Q: What surface does this nanobody cover on its target, an Ig-like C2-type domain of human immunoglobulin superfamily member 10?

The target sequence is: PPVILEQRRQVIVGTWGESLKLPCTAKGTPQPSVYWVLSDGTEVKPLQFTNSKLFLFSNGTLYIRNLASSDRGTYECIATSSTGSERRVVMLT

The starting nanobody is: QVQLVESGGGLVQAGGSLRLSCAASGRSISNFLVAWFRQAPGKEREFVAAVNWSGSTYYADSVKGRFTISRDNAKNTVFLQMNSLKPEDTAVYYCAAIDFGLDESDIRVKEYWGQGTQVTVSS

The predicted pose of the binder on its target:
């Protein structure tokens, strides 16, 4: 099954107006695909901006632009392959 | 620090073309993700296109096939070629240079923004 290299659960304190990157480095055979899910269930699609706010890079890193109070909540990285899935949860406060 | 200046905006009829430039000074932006955003009156700033340090390009669905982003690192400049313009493309277009840094343990991202250039597409 896939392995995620970063902490499985992490709390990050953000500063409004800043922009952040959240890594999700997945390894496995076959190479897992990575996606992120917001607390409302929205799936962040790779290689495009979502809501002009979020960008998911092919290496699993999620860029969050211009933090606002509405961005608080949980962000879940899910690494999936034919051999299973693994997840990482980041709470942004 | 990085200063960005957009140019190339103006008034154009629907179906026309414009080429926007985002000229950077202060530092090279060759290692930055450079993106165009736009903001129409009464609306939130929305993503248009981006080009990363390796030359990979990304586009909003509303502009795919019509807009082309490119970078010229020798001129420290990024371009947005806008073809087949529609009235709904009317907005102030902003260039942003986004420095993700080399340190993976530092989650902060630095951004530099231009002042914007007006694009108006008449019907």

A: It covers several strands and neighbouring loops. CDR3 runs along the target's S19 to K21 and reaches Y63, while CDR2 and the framework meet its F49, F55 and F57. Numbering is sequential along each chain, and all mutations are in the nanobody. Everything said about binding is inferred from computed structures, with nothing measured.

Q: With the starting design as the baseline, what does Y58M with I107E do? In CDR2, Y58 rests on the target's L47 and F55. In CDR3, I107 touches its I12 and L20 and shares a backbone hydrogen bond with K21.

A: The variant is predicted to bind far worse and has no reliable pose. A charge beside nonpolar side chains may be costly, but either mutation could be responsible.

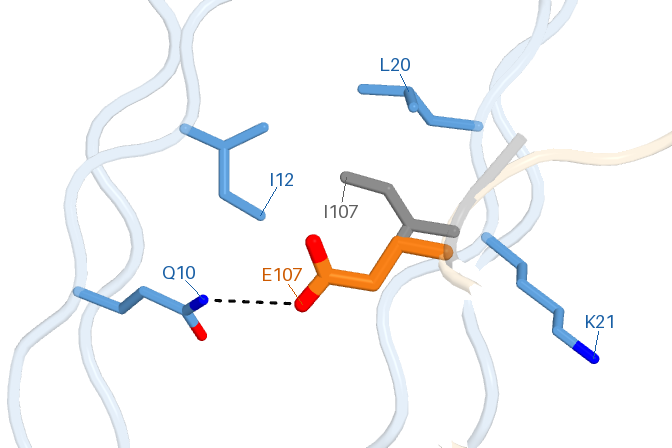
I107E is shown near the target's I12, L20 and K21, with the old side chain gray, the new one orange and target residues blue. Only one of the repeated predictions is pictured each time, with dashes for its possible hydrogen bonds; some don't hold up in repeat predictions, and the text doesn't count them.

Q: And I107F, putting a ring at that contact with the target's I12 and L20?

A: The score is essentially unchanged. F107 meets the target's Q10, I12 and P23, leaves L20 and keeps the backbone bond to K21, apparently an even trade.

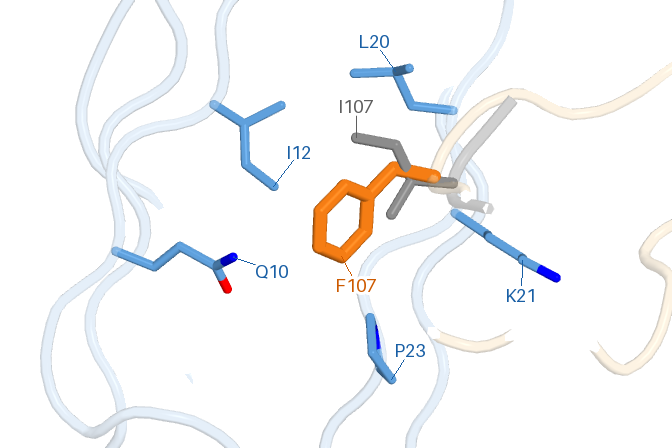
I107F is shown with the target's Q10, I12, L20, K21 and P23.

Q: What about I107N with E111D? The CDR3 residue E111 hydrogen-bonds to the target's S19 and Y63.

A: Predicted binding holds level. N107 retains the target's I12 and the backbone pairing with K21, adding a hydrogen bond to that backbone. D111 preserves both of the glutamate's bonds, and the nanobody's W113 reaches the target's R65. A shorter acid seems adequate here.

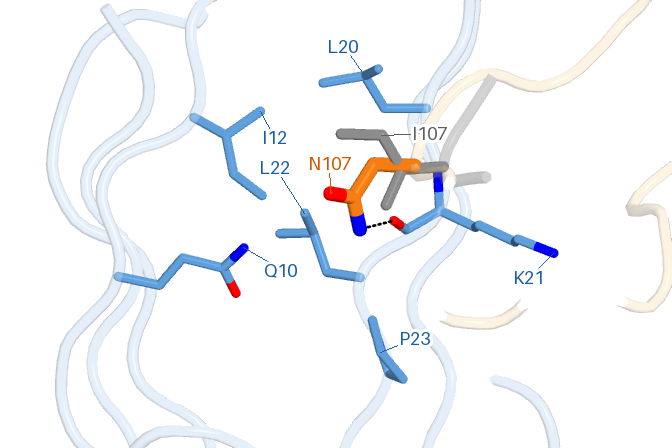
I107N is shown near the target's I12, L20 and K21.

Q: Suppose E111Y replaces that acid, and I98L alters the CDR3 residue lying against the target's Y63?

A: The modelled interaction gets much weaker, with no trustworthy placement. Tyrosine may be too bulky for the acid's hydrogen-bonding site, though the reshaped side chain at 98 could also matter.

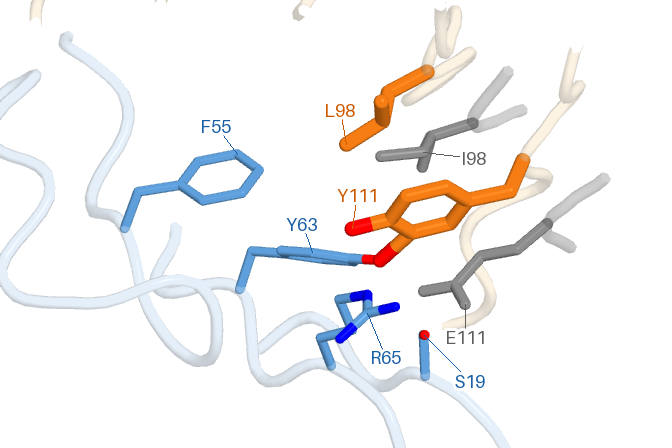
E111Y and I98L are shown with the target's S19, F55, Y63 and R65.

Q: R108 in CDR3 forms a salt bridge with the target's E18. What happens with R108A?

A: Predicted binding hardly moves. A108 only grazes the target's S19, so the bridge appears dispensable, perhaps because water competes for those charges.

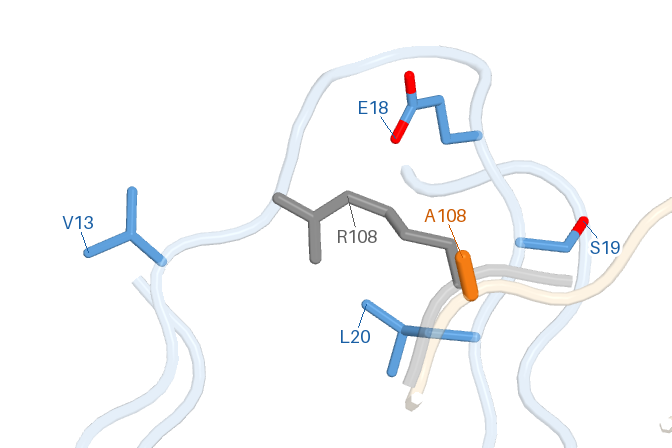
R108A is shown near the target's E18 and S19.

Q: How does F100Y with V109Q fare? Both lie in CDR3. F100 touches the target's K21, F57 and Y63, with a backbone bond to K21. V109 sits against S19, L20, K21 and Y63, pairing backbones with S19.

A: It is far inferior by the score, and its pose is uncertain. Both mutations add polar groups at packed positions, which may be the cost.

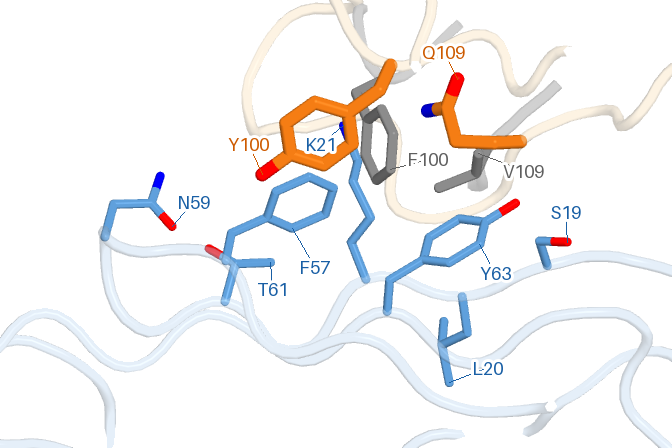
V109Q and F100Y are shown near the target's S19, K21, F57 and Y63.

Q: And I98D with F100L, changing two residues that touch the target's Y63?

A: This pair is predicted to diminish binding sharply, leaving no dependable pose. Pressing a charged aspartate against an aromatic ring is a plausible penalty, although the variant does not isolate it.

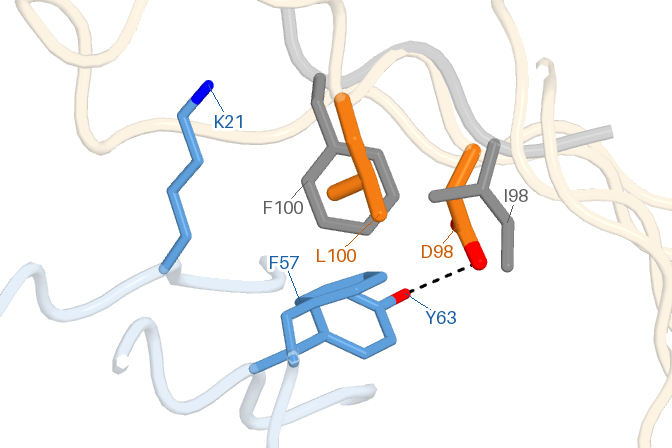
F100L and I98D are shown with the target's K21, F57 and Y63.

Q: What of I98W, G101K, D103S and I107T together? I98 and I107 have the contacts already described, while G101 and D103 in CDR3 only brush the target's K21.

A: Predicted binding is much worse, and no clear complex emerges. Tryptophan could crowd the target's Y63, or the new lysine could repel its K21, but the causes cannot be separated.

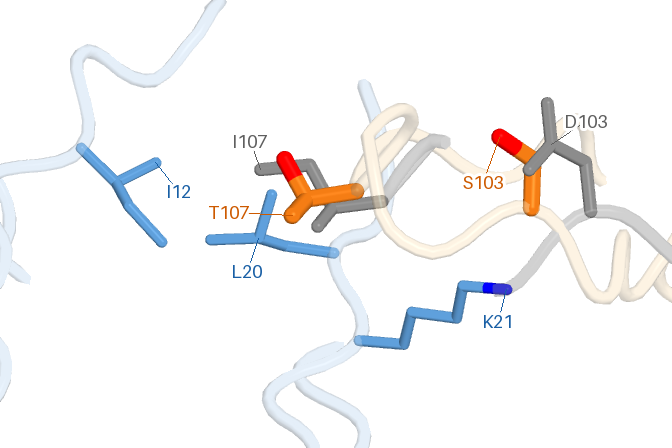
I107T and D103S are shown with the target's I12, L20 and K21.

Q: Take D103M, E104D, R108A and E111K. D103 and E104 skim the target's K21, R108 pairs with its E18, and E111 bonds to S19 and Y63.

A: The modelled interaction weakens greatly, without a settled pose. Since R108A was neutral alone, suspicion falls on the others, particularly the charge reversal at 111.

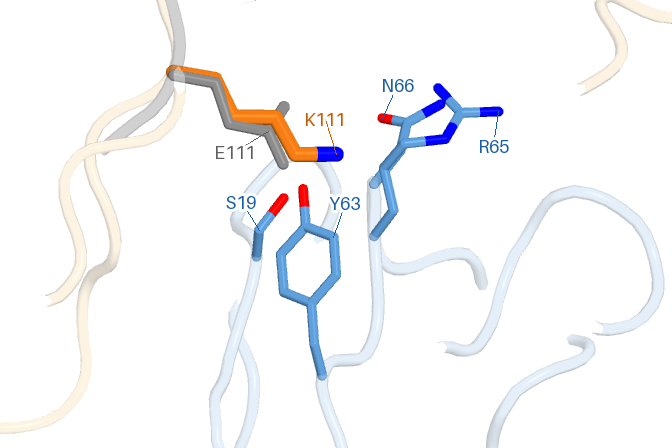
E111K, laid onto the earlier design's pose, is shown near the target's S19, Y63 and R65.

Q: What does R108K do to the salt bridge with the target's E18?

A: The variant ties with the baseline by the score. Lysine keeps the bridge, and since alanine does as well without it, this position looks permissive.

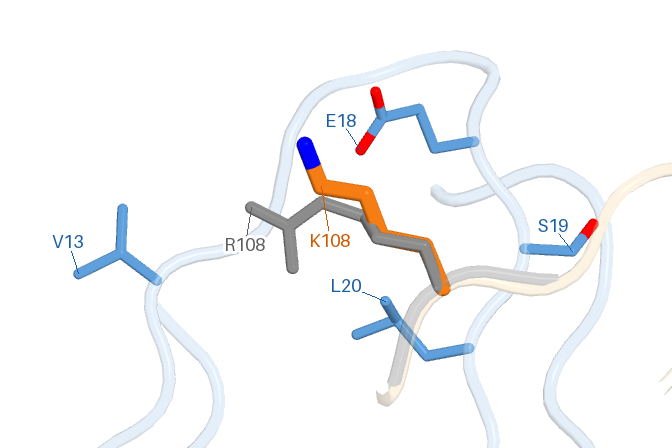
R108K is shown near the target's E18 and S19.

Q: And G101D with E111K, altering the light touch on the target's K21 and the bonds to its S19 and Y63?

A: The variant is predicted to bind far worse, with no credible pose. Lysine cannot accept hydrogen bonds as glutamate does, and would sit near the target's positive R65. Losing glycine's flexibility might also hurt.

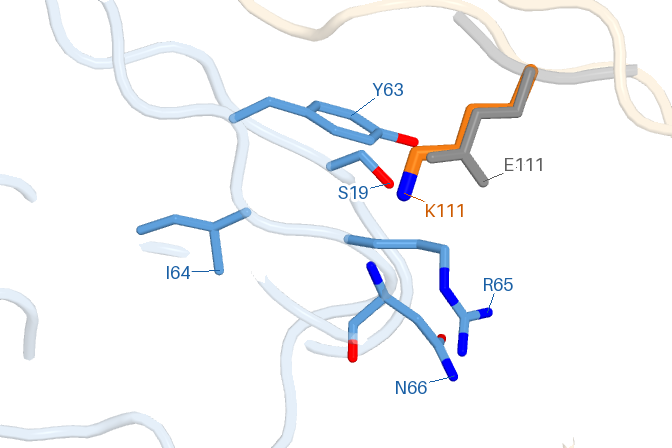
E111K, laid onto the earlier design's pose, is shown with the target's S19, Y63, I64, R65 and N66.

Q: What about F100L with E104P? F100 spans the target's K21, F57 and Y63, whereas E104 scarcely reaches K21.

A: This variant is superior by the score and becomes the baseline. L100 keeps the backbone bond to the target's K21 and the contact with F57, which the nanobody's L33 now joins. P104 lightly touches the target's K21 and P23. Leucine may fit more easily, or proline may steady the loop. The result also points to I98D as the likelier problem in the earlier pair.

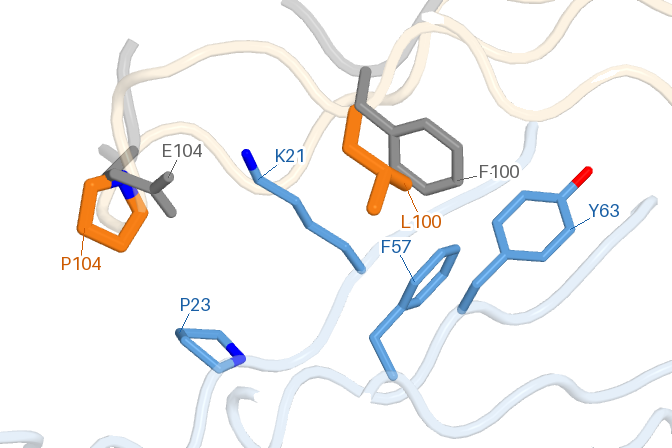
F100L and E104P are shown with the target's K21, P23, F57 and Y63.

Q: From there, what does L100E do to that contact with the target's F57 and K21?

A: It is predicted to diminish binding, so leucine stays. E100 forms a salt bridge with the target's K21 and a hydrogen bond to Y63, but leaves F57. The pose shifts, and the nanobody's F37 loses the target's R65 while its F47 loses F49 and the bond to S52. The new polar contacts apparently do not repay the disruption.

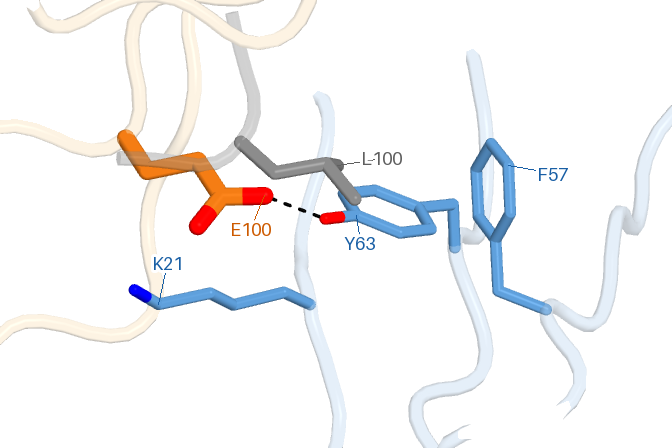
L100E is shown with the target's K21, F57 and Y63.

Q: How about Y58D, replacing the ring that rests on the target's L47 and F55?

A: The modelled interaction gets stronger, making this the baseline. D58 touches the target's Q48 and hydrogen-bonds to the backbone of F49. The nanobody's A35 and A50 now meet that F49, and L100 reaches the target's T61, although V109 loses its backbone bond to S19. A small polar residue may let this target loop settle closer.

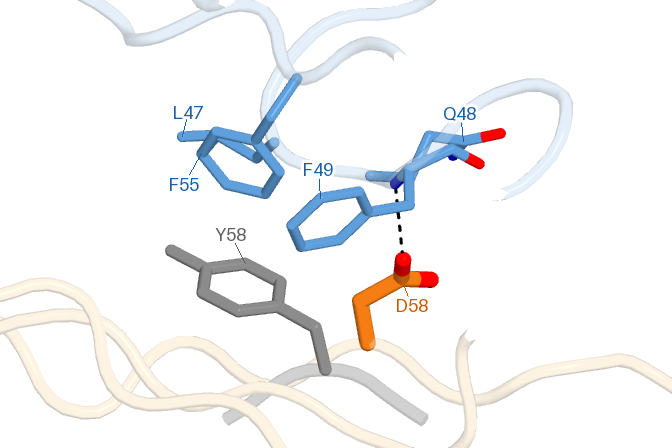
Y58D is shown with the target's L47, Q48, F49 and F55.

Q: What follows from F32M, L33M, L102P and I107F? F32 in CDR1 and L102 in CDR3 have no stable target contact. L33 in CDR1 now touches the target's F49, F55 and F57, and I107 still touches I12 and L20.

A: The set is predicted to boost binding, and all four enter the baseline. M33 keeps the same aromatic partners, F107 lies on the target's I12 and P23, and M32 and P102 still make no lasting contact. A few contacts disappear, including the nanobody's A35 with the target's F49. The contacts do not explain the gain, though proline might help shape CDR3.

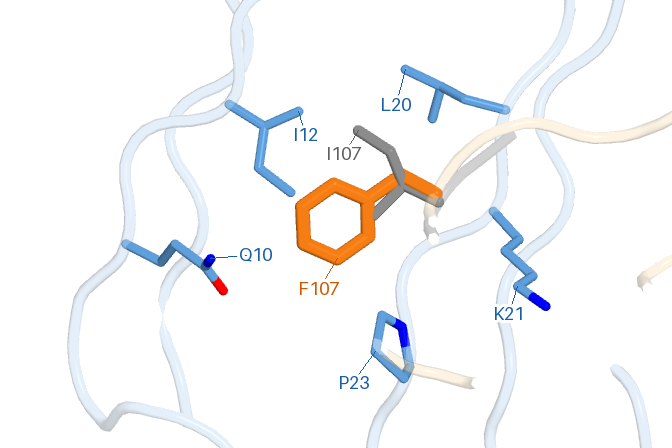
I107F is shown with the target's Q10, I12, L20, K21 and P23.

Q: L100 now lies against the target's K21 and F57. What if L100F restores the original ring?

A: That is far inferior by the score. F100 keeps those partners, but the nanobody's M33 loses the target's F49 and F55, and its F37 trades R65 for F55. In this background, the larger ring seems to displace packing elsewhere.

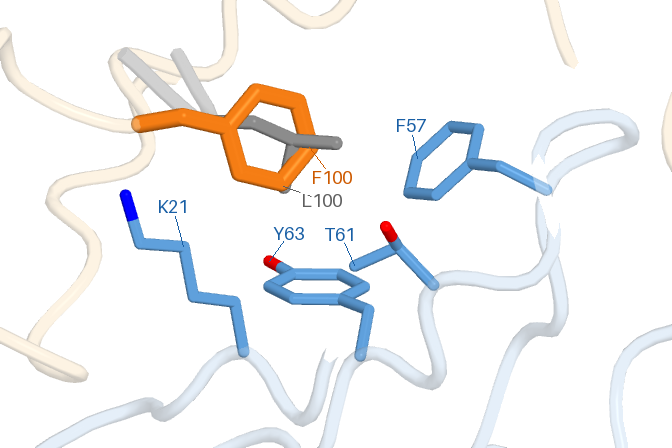
L100F is shown with the target's K21, F57, T61 and Y63.

Q: And D58Y with F107N? D58 holds the target's Q48 and F49 backbone, while F107 covers its I12 and P23.

A: Predicted binding is about the same, and the baseline stands. Y58 returns to the target's L47 and F55. N107 keeps I12 and adds a hydrogen bond to the K21 backbone. Either the effects offset each other or aspartate's advantage depends on its background.

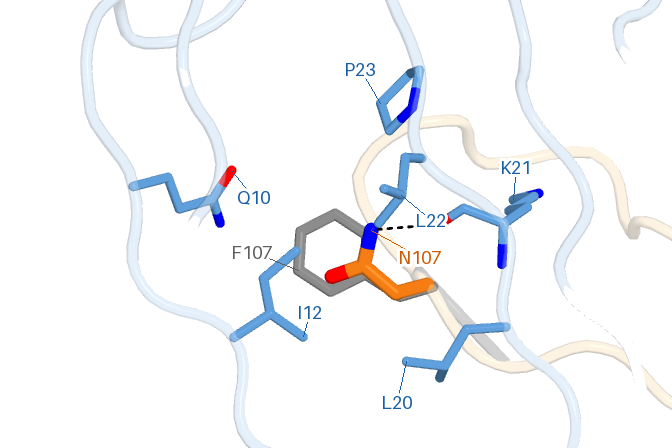
F107N is shown near the target's I12, K21 and P23.

Q: What about M33L, L100F, D103K and F107N? M33 touches the target's F49, F55 and F57, and L100 its K21 and F57. The D103 backbone now bonds to K21, and F107 rests on I12 and P23.

A: The modelled interaction is much weaker. L33 retains only the target's F57, K103 hardly reaches K21, and N107 bonds as before. The nanobody's F37 and F47 lose their hold on the target's R65, F49 and S52. This resembles L100F alone, which may account for much of the loss.

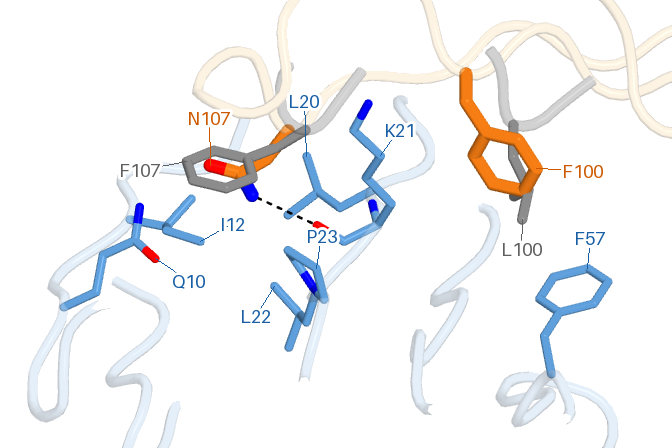
F107N and L100F are shown near the target's I12, K21, P23 and F57.

Q: Which design comes out best overall?

A: The baseline carrying F32M, L33M, Y58D, F100L, L102P, E104P and I107F. It is predicted to bind far better than the start, with a confidently modelled interface.

Its sequence is: QVQLVESGGGLVQAGGSLRLSCAASGRSISNMMVAWFRQAPGKEREFVAAVNWSGSTDYADSVKGRFTISRDNAKNTVFLQMNSLKPEDTAVYYCAAIDLGPDPSDFRVKEYWGQGTQVTVSS

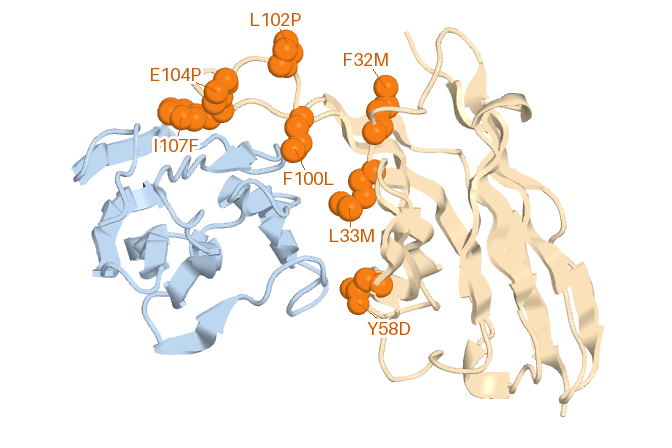
The whole final complex is shown with the target pale blue, the nanobody pale orange and side chains that differ from the start as orange spheres.

Q: What does this target want from a binder?

A: The predictions favor nonpolar packing around the target's F49, F55 and F57, supplied by the nanobody's M33, F37, F47, A50 and W53, along with CDR3 backbone bonds to the target's K21. At nanobody position 100 they prefer leucine to phenylalanine or glutamate. They support keeping I98 and V109 against the target's Y63 and an acid at 111 for its S19 and Y63, although those positions change only in combinations.

Aspartate suits position 58, with tyrosine workable in some backgrounds, and prolines at 102 and 104 accompany predicted gains. Position 107 accepts isoleucine, phenylalanine or asparagine, each preserving the backbone pairing, and 108 needs no salt bridge. The predictions argue against lysine or tyrosine at 111, charge or bulk at 98, and new contacts gained at the expense of the framework's grip on the target's F49, S52 and R65.